Student: A glycine leaves a gap among the side chains of one helix in our target, a bacterial NIPSNAP domain-containing protein. The target sequence is: MDLSAIVQDIHRLNHQLELFERKYGVMSYTFYESYISGEEPGNDAWVLDFEKWAGLYEVWRDRQQAYEDAVQHIREEQPSLSKVIQAVAA

The binder is an antibody Fv, numbered sequentially along each chain, and starts as: VH: QVKLVESGGGVVQPGRSLRLSCEASGFIFDAFALHWVRQAPGKGLEWVAVIFLFVDLDYYADSVKGRFTISRDNSKNTVFMQMDSLRAEDTAVYYCHRRPRKLPPFLSYWGQGTLVTVSS VL: DIQMTQSPSTLSASVGDRVTITCRASQFIDDRLAWYQQKPGKAPKLLIYKATTLQSGVPSRFSGSGSETHFTLTISSLQPDDVATYYCQELGPTSSTFGQGTKVEIK

Folding the sequences together gives this model.
């Protein structure tokens, strides 16, 4: 189990998501809910960006779930934050 | 028109290396993810690896982790898979694949495949 | 990892028969499932995505049903052109898992 690798992936994804959030002025969750429900881009220039943004958000959700699963597994064996941190450092 | 063309397959001995290529055309290369999927002779399909071209992330099946490495050359619209420490069970046709997503503009595209045979 | 259990492994039926292939996921996958048809020597061809949505150009005798963990591909009236191996695919955001395949034959 490589919790630190998951955390690094999440930070990389957050950075990319933040770039789109700043560019379009909405949070990724708001964008994704509309896009996945079928709303077409209102401007042809957005088509490629929206595809990238949706893909980033989907990977980010998967990595968030992987993080939660990894922490839950460690927590079942080691019930404190200090022990979780020590296990990741090992 | 979207096109994926694999190359680099061949016959090698166990423990040796091969490098597969997937040349992509007909789409904006760095906007998608590309997958490698393999099929052993007479067997089913097995997912191998993915590279997300819009971000610097790649992931591997447990069976190849540590032995296979994806890379890319954006100037050639090409994804590579370096396959080290090859084993007999890696014998398969290897496909480059852009898979479907949930929404209608998401189409499934496969290359023709390239055969890798690992035998002594 | 998500496991996809596909059944049956082989299916023999007559032209005109209704054919049903099932795929079961080891975890909840919502509707993140695709069905493929593969003929010998060819790459797989997408039939169904999002569990139930028929791909453009695919004959209407093909349909997909199910959600969560239990999924079904149905051919309402089997034709000679439908002789092939069929695969389900779980569509995870990073990884993916295929079912073992179902070979459909004409009696």
């Amino acid at each position: 189990m490589d919790l630190s690798a998951i955390v690094q992936d999440i930070h990389r994804l957050n950075h990319q998501l933040e770039l789109f959030e700043r560019k379009y002025g909405v949070m990724s969750y708001t964008f994704y809910e509309s896009y996945i429900s079928g709303e077409e881009p209102g401007n042809d220039a957005w088509v490629l960006d929206f595809e990238k943004w949706a893909g980033l958000y989907e990977v980010w959700r998967d990595r968030q779930q992987a993080y939660e699963d990894a922490v839950q597994h460690i927590r079942e064996e080691q019930p404190s934050l200090s022990k979780v941190i020590q296990a990741v450092a090992a | 028109q979207v096109k994926l063309v694999e190359s680099g397959g061949g016959v090698v001995q166990p423990g040796r290396s091969l490098r597969l290529s997937c040349e992509a055309s007909g789409f904006i290369f760095d906007a998608f993810a590309l997958h490698w999927v393999r099929q052993a002779p007479g067997k089913g399909l097995e997912w191998v690896a993915v590279i997300f071209l819009f971000v610097d992330l790649d992931y591997y099946a447990d069976s190849v982790k540590g032995r296979f490495t994806i890379s890319r050359d954006n100037s050639k619209n090409t994804v590579f898979m370096q396959m080290d420490s090859l084993r007999a069970e890696d014998t398969a046709v290897y496909y480059c694949h852009r898979r479907p997503r949930k929404l209608p503009p998401f189409l499934s595209y496969w290359g023709q495949g390239t055969l890798v045979t690992v035998s002594s | 990892d998500i496991q996809m259990t596909q059944s049956p492994s082989t299916l023999s039926a007559s032209v005109g028969d209704r054919v049903t292939i099932t795929c079961r996921a080891s975890q909840f996958i919502d509707d993140r499932l695709a069905w493929y048809q593969q003929k010998p020597g060819k790459a797989p061809k997408l039939l169904i995505y999002k569990a139930t949505t028929l791909q453009s150009g695919v004959p209407s005798r093909f349909s997909g049903s199910g959600s969560e963990t239990h999924f079904t591909l149905t051919i309402s009236s089997l034709q000679p052109d439908d002789v092939a191996t069929y695969y389900c695919q779980e569509l995870g955001p990073t990884s993916s898992t295929f079912g073992q395949g179902t070979k459909v034959e004409i009696k």

How are substitutions judged?

Tutor: Each design is compared with the incumbent, the best so far. Every structure and every effect on binding is a computational prediction, with nothing measured.

Student: Heavy-chain Ala31 touches target Leu48 and Lys52, and heavy-chain Arg101 forms salt bridges with target Glu51 and Glu58. True or false: A31V with R101L is predicted to bind less tightly.

Tutor: False; predicted binding is roughly equal, so the starting design stays. Val31 has no steady contact, while Leu101 rests against target Glu51 without the salt bridges. Small contact gains elsewhere may offset the losses.

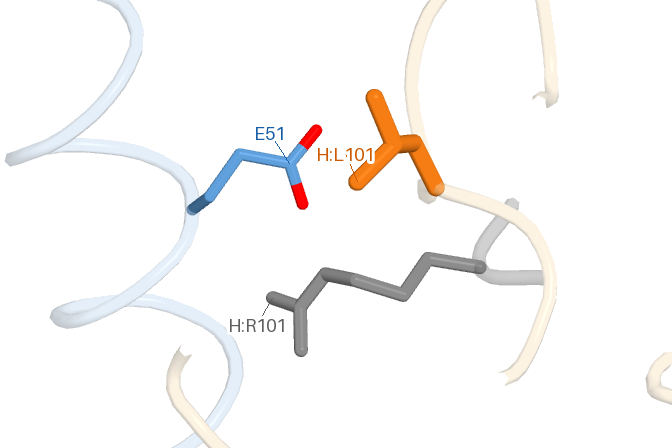
Heavy-chain R101L beside target Glu51, old binder overlaid on the new pose, with the old side chain gray, the new orange and target residues blue. Each close-up shows one of several predicted models, with close polar atoms joined by dashes; the text counts only contacts that most of the models share.

Student: Heavy-chain Val55 lies against target Arg12 and Leu56. Can V55Q be regarded as beneficial?

Tutor: No, it is predicted to be detrimental. Gln55 makes a backbone hydrogen bond with target Arg12, but the pose shifts and neighbouring CDR-H2 residues lose contacts. A longer, polar side chain probably fits this partly nonpolar spot poorly.

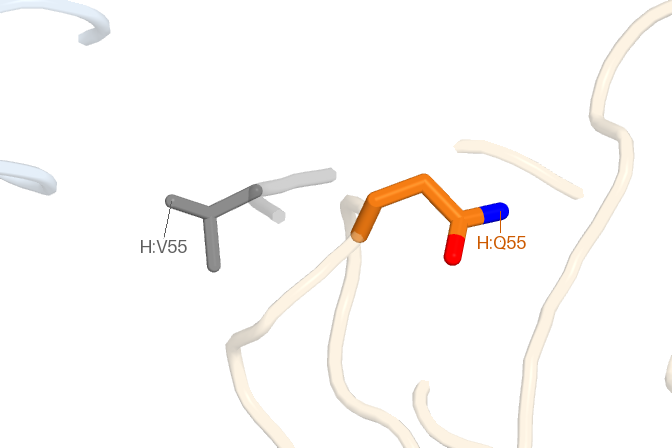
Heavy-chain V55Q, with the old binder overlaid on the new pose.

Student: Heavy-chain Asp30 grazes target Lys52, which heavy-chain Ala31 also touches. Does D30E with A31H lose or gain affinity?

Tutor: Neither, as modelled. Glu30 makes no lasting contact, and His31 only brushes target Leu48 and Lys52. The larger side chains seem tolerated without adding anything.

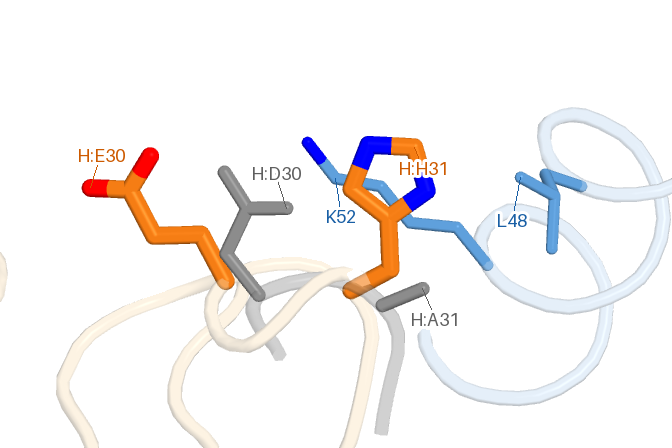
Heavy-chain D30E and A31H with target Leu48 and Lys52.

Student: Heavy-chain Phe52 sits against target Val59. Tell me what F52S does to affinity.

Tutor: It sharply lowers predicted affinity, and no reliable pose emerges. Small, polar serine probably cannot replace the ring's cover over that hydrophobic valine.

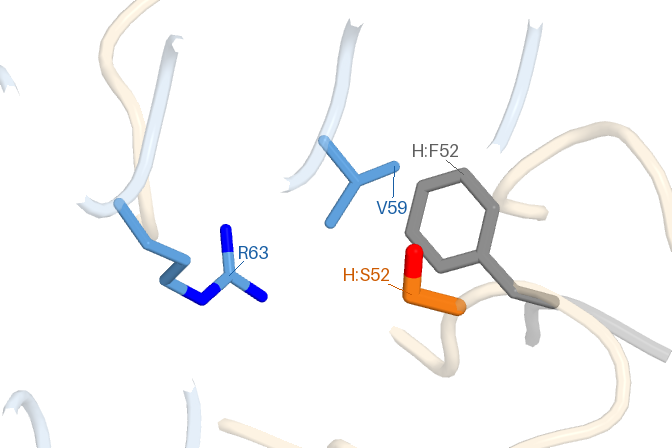
Heavy-chain F52S with target Val59 and Arg63.

Student: Heavy-chain Leu57 touches target Asp9, Arg12 and Leu13. Say we combine L57E with heavy-chain R101F, replacing the salt-bridging arginine. Gain, loss or no real change?

Tutor: A large predicted loss, with the binder's placement uncertain. Glutamate could repel target Asp9, and phenylalanine cannot pair with the target's glutamates, but their effects cannot be separated.

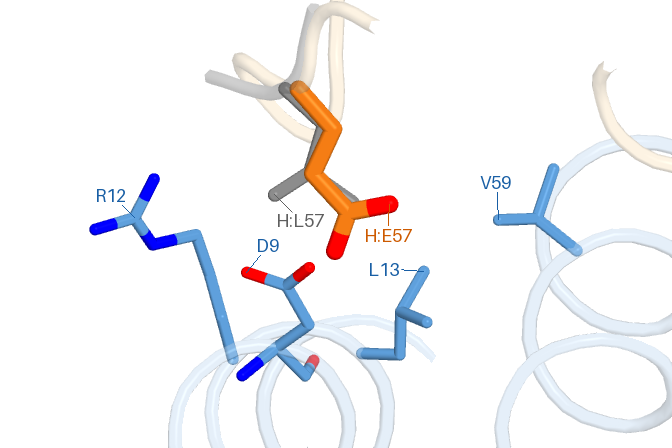
Heavy-chain L57E laid onto the earlier pose, with target Asp9, Arg12, Leu13 and Val59.

Student: Heavy-chain Val55 contacts target Arg12 and Leu56, and heavy-chain Asp56 has a backbone hydrogen bond with that arginine. True or false: V55F with D56Y weakens binding.

Tutor: True, predicted binding is far weaker. Without a dependable pose, crowding by the aromatic rings is only a guess.

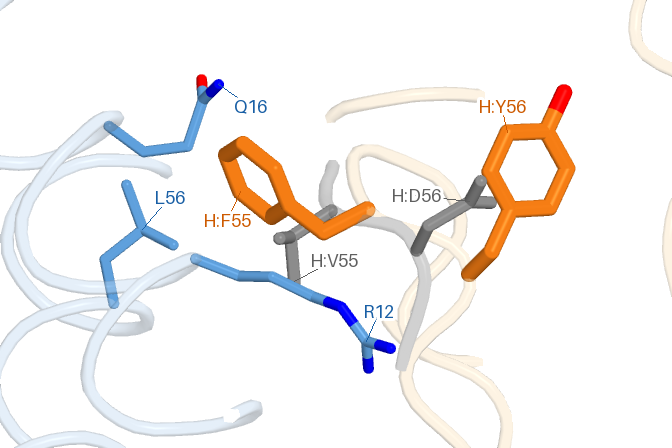
Heavy-chain V55F and D56Y with target Arg12, Gln16 and Leu56.

Student: Heavy-chain Tyr59 hydrogen-bonds to target Asp9 and leans on target Arg63. Is Y59G beneficial?

Tutor: No, the computed effect is detrimental. Gly59 holds neither partner. Heavy-chain Lys102 takes over the salt bridge to target Glu51 from heavy-chain Arg101, but this apparently cannot make up for the missing ring and hydroxyl.

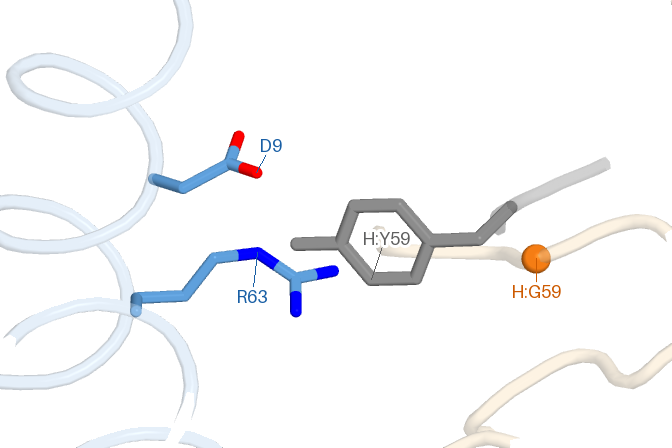
Heavy-chain Y59G with target Asp9 and Arg63.

Student: Heavy-chain Arg101 pairs with target Glu51 and Glu58. Does R101I alone lose or gain affinity?

Tutor: It loses predicted affinity. Ile101 still touches target Glu51, but the salt bridges go. Charge may be only part of the reason, since leucine was tolerated alongside heavy-chain A31V; isoleucine's branching near the backbone, or the absence of that second substitution, could matter.

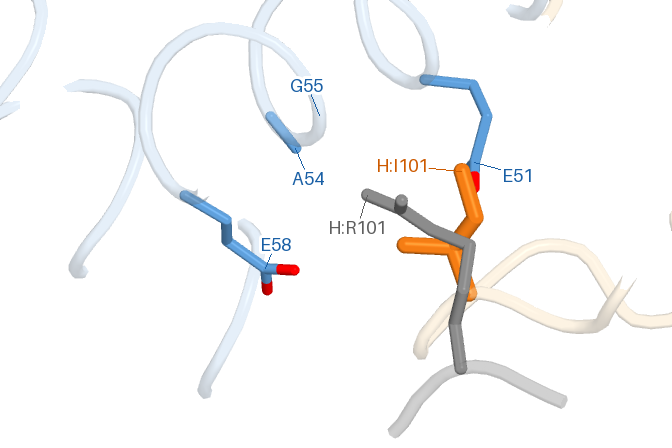
Heavy-chain R101I with target Glu51, Ala54, Gly55 and Glu58.

Student: Heavy-chain Phe54 covers the target's helical glycine, Gly55, along with target Lys52 and Leu56. What does F54R do to affinity?

Tutor: It greatly lowers the expected affinity, leaving no trustworthy pose. A flat ring probably suits the gap over the glycine, whereas arginine would bring positive charge near the lysine.

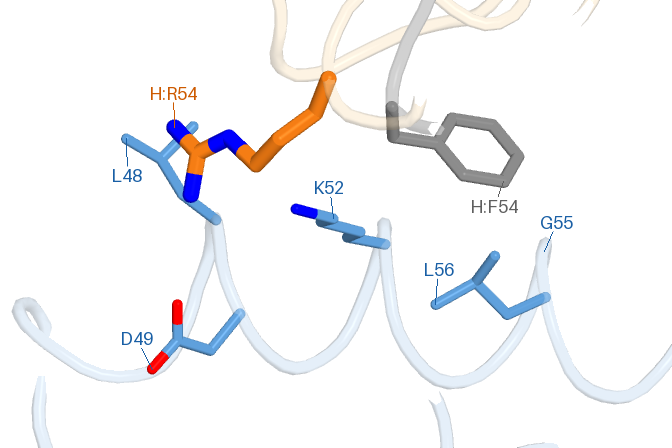
Heavy-chain F54R with target residues including Lys52, Gly55 and Leu56.

Student: Heavy-chain Val55 and Leu57 both touch target Arg12. Suppose we introduce V55W and L57I: gain, loss or no real change?

Tutor: A large computed loss, with no settled pose. Tryptophan may be too bulky, though isoleucine's different shape could also contribute.

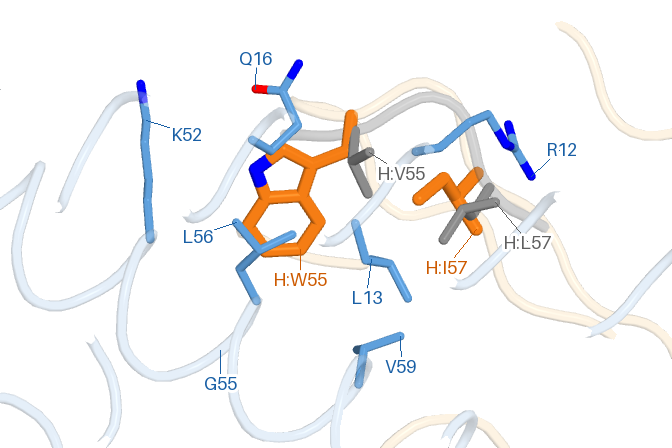
Heavy-chain V55W and L57I with target residues including Arg12, Leu13 and Leu56.

Student: Heavy-chain Ile28, in CDR-H1, rests on target Leu48. True or false: the I28P design binds less tightly than the incumbent.

Tutor: False; it is predicted to bind more tightly and becomes the incumbent. Pro28 keeps the leucine contact. In CDR-H3, heavy-chain Lys102 gains a salt bridge with target Glu58, and heavy-chain Leu103 reaches target Gly38. Proline may stiffen its loop favorably, but the local contact does not explain the gain.

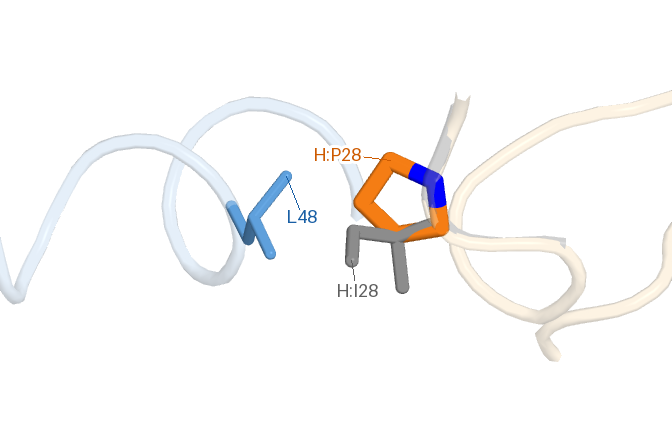
Heavy-chain I28P with target Leu48.

Student: Heavy-chain Phe52 touches target Val59, and light-chain Pro93 touches target Glu58, Val59 and Asp62. Is heavy-chain F52M with light-chain P93F beneficial?

Tutor: No, it is modelled as detrimental. Met52 still meets the valine, while Phe93 keeps only the acidic partners. The heavy-chain Lys102 salt bridge goes, as does the hydrogen bond from light-chain Thr94 to target Asp62. Either substitution could be responsible.

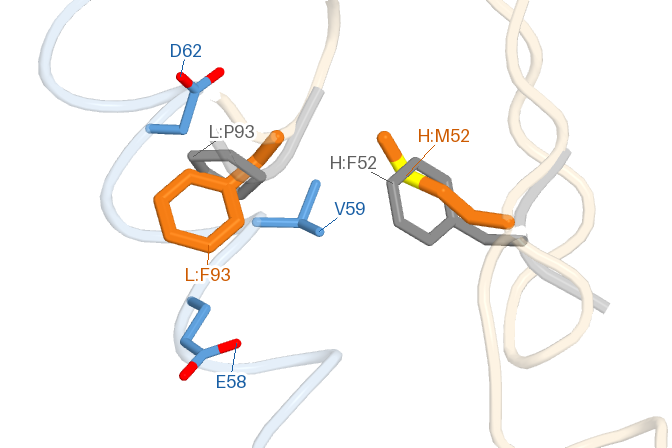
Light-chain P93F and heavy-chain F52M with target Glu58, Val59 and Asp62.

Student: Heavy-chain Ala31 now touches only target Lys52, and heavy-chain Phe52 still covers target Val59. Does A31V with F52P lose or gain affinity?

Tutor: It loses a great deal of predicted affinity, and the pose is unresolved. Proline is the likelier cause, since it removes the ring and may distort CDR-H2, but it is not tried alone.

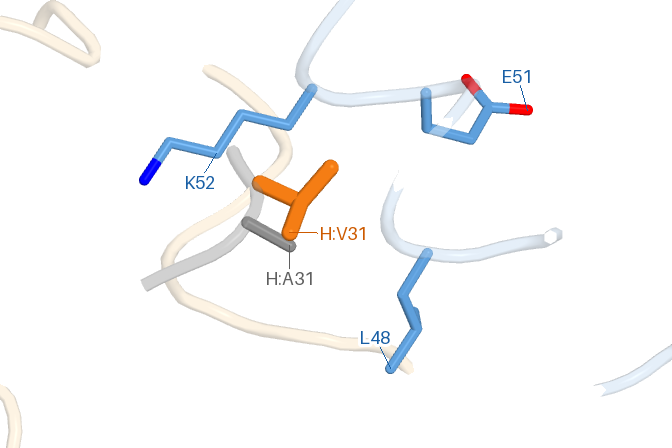
Heavy-chain A31V with target Leu48, Glu51 and Lys52.

Student: Heavy-chain Asp56 has that backbone hydrogen bond with target Arg12. Tell me what D56S does to affinity.

Tutor: It lowers computed affinity. Ser56 keeps the bond, although light-chain Thr94 loses its hydrogen bond to target Asp62. Aspartate's charge may help near the arginine; the local contacts offer no clear explanation.

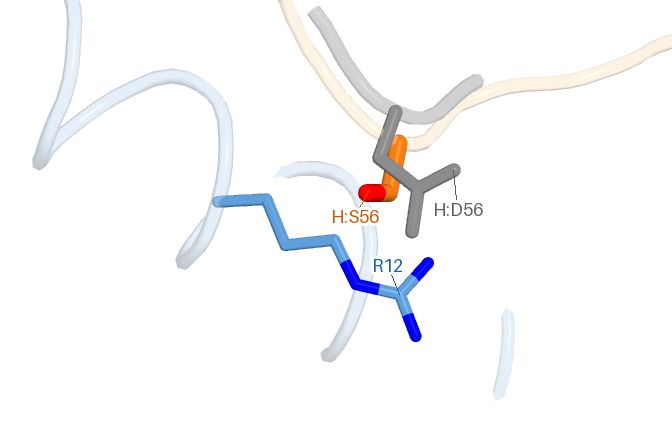
Heavy-chain D56S with target Arg12.

Student: Heavy-chain Val55 touches target Leu56, and light-chain Thr94 hydrogen-bonds to target Asp62. Say we make V55L and T94G. Gain, loss or no real change?

Tutor: A large modelled loss. The pose shifts, Leu55 meets target Asp9, Leu13 and Arg63, and Gly94 has no stable contact. Heavy-chain Leu57 loses its hold on target Asp9 and Leu13. Added bulk, the missing hydroxyl or both may displace the binder.

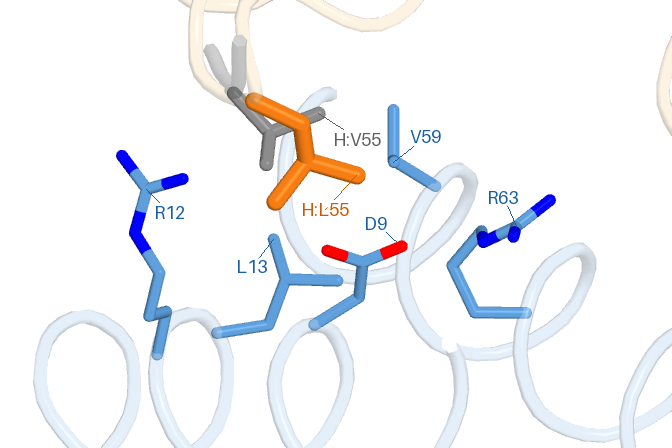
Heavy-chain V55L with target residues including Asp9, Leu13 and Arg63, old binder overlaid on the new pose.

Student: Heavy-chain Ala31 touches target Lys52, while heavy-chain Ser108 in CDR-H3 has no steady target contact. True or false: A31V with S108D binds less tightly.

Tutor: False; predicted binding is tighter, and both join I28P in the incumbent. Val31 touches target Glu51 and Lys52, while Asp108 stays off the target. Heavy-chain Arg101 gains a hydrogen bond to the backbone of target Glu51 and replaces heavy-chain Lys102 in pairing with target Glu58. Valine may fill space better, or aspartate may reposition CDR-H3; neither can take sole credit.

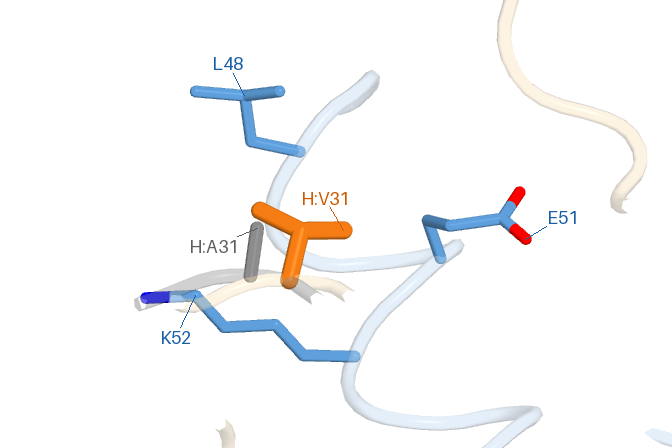
Heavy-chain A31V with target Leu48, Glu51 and Lys52.

Student: Heavy-chain Phe32 skims target Glu51, and heavy-chain Phe52 sits on target Val59. Can F32N with F52M be regarded as beneficial?

Tutor: No, it is predicted to be detrimental. Asn32 makes no steady contact, Met52 keeps the valine, and heavy-chain Arg101 loses its newly gained bonds. Methionine may be a poor stand-in for the ring, though it never appears alone.

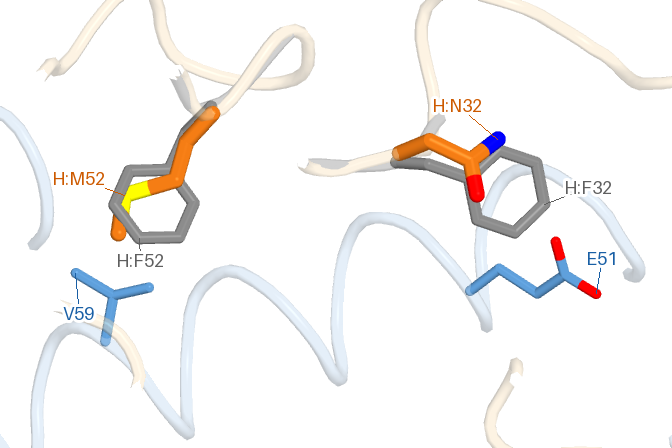
Heavy-chain F52M and F32N with target Glu51 and Val59.

Student: Which design is best overall?

Tutor: The one carrying heavy-chain I28P, A31V and S108D. It ranks far above the start, with a confidently predicted interface: VH: QVKLVESGGGVVQPGRSLRLSCEASGFPFDVFALHWVRQAPGKGLEWVAVIFLFVDLDYYADSVKGRFTISRDNSKNTVFMQMDSLRAEDTAVYYCHRRPRKLPPFLDYWGQGTLVTVSS VL: DIQMTQSPSTLSASVGDRVTITCRASQFIDDRLAWYQQKPGKAPKLLIYKATTLQSGVPSRFSGSGSETHFTLTISSLQPDDVATYYCQELGPTSSTFGQGTKVEIK

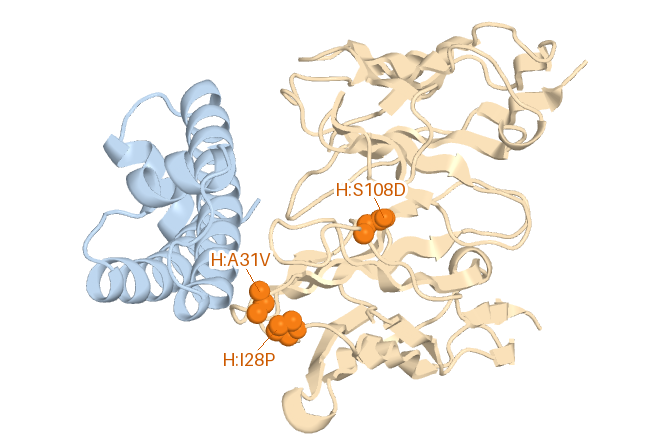
The final complex, target pale blue and binder pale orange, with side chains that differ from the start as orange spheres.

Student: What does this target want from a binder?

Tutor: The predictions favor a closely fitted, largely hydrophobic CDR-H2. Aromatic heavy-chain Phe52 and Phe54 cover target Val59 and Gly55, compact heavy-chain Val55 and aliphatic Leu57 lie against target Arg12 and Leu13, and heavy-chain Tyr59 offers a hydrogen bond to target Asp9. Aspartate is preferred over serine at heavy-chain position 56.

Around that core, they favor heavy-chain Pro28 on target Leu48, and heavy-chain Val31 together with Asp108. The target's acidic residues find polar partners: heavy-chain Arg101 for target Glu51 and Glu58, and light-chain Thr94 for target Asp62, though neither is shown to be indispensable.

They disfavor removing the CDR-H2 rings or putting glutamine at heavy-chain position 55. Larger hydrophobic residues there, and negative charge at heavy-chain position 57, also look unfavorable, but that evidence comes only from paired substitutions.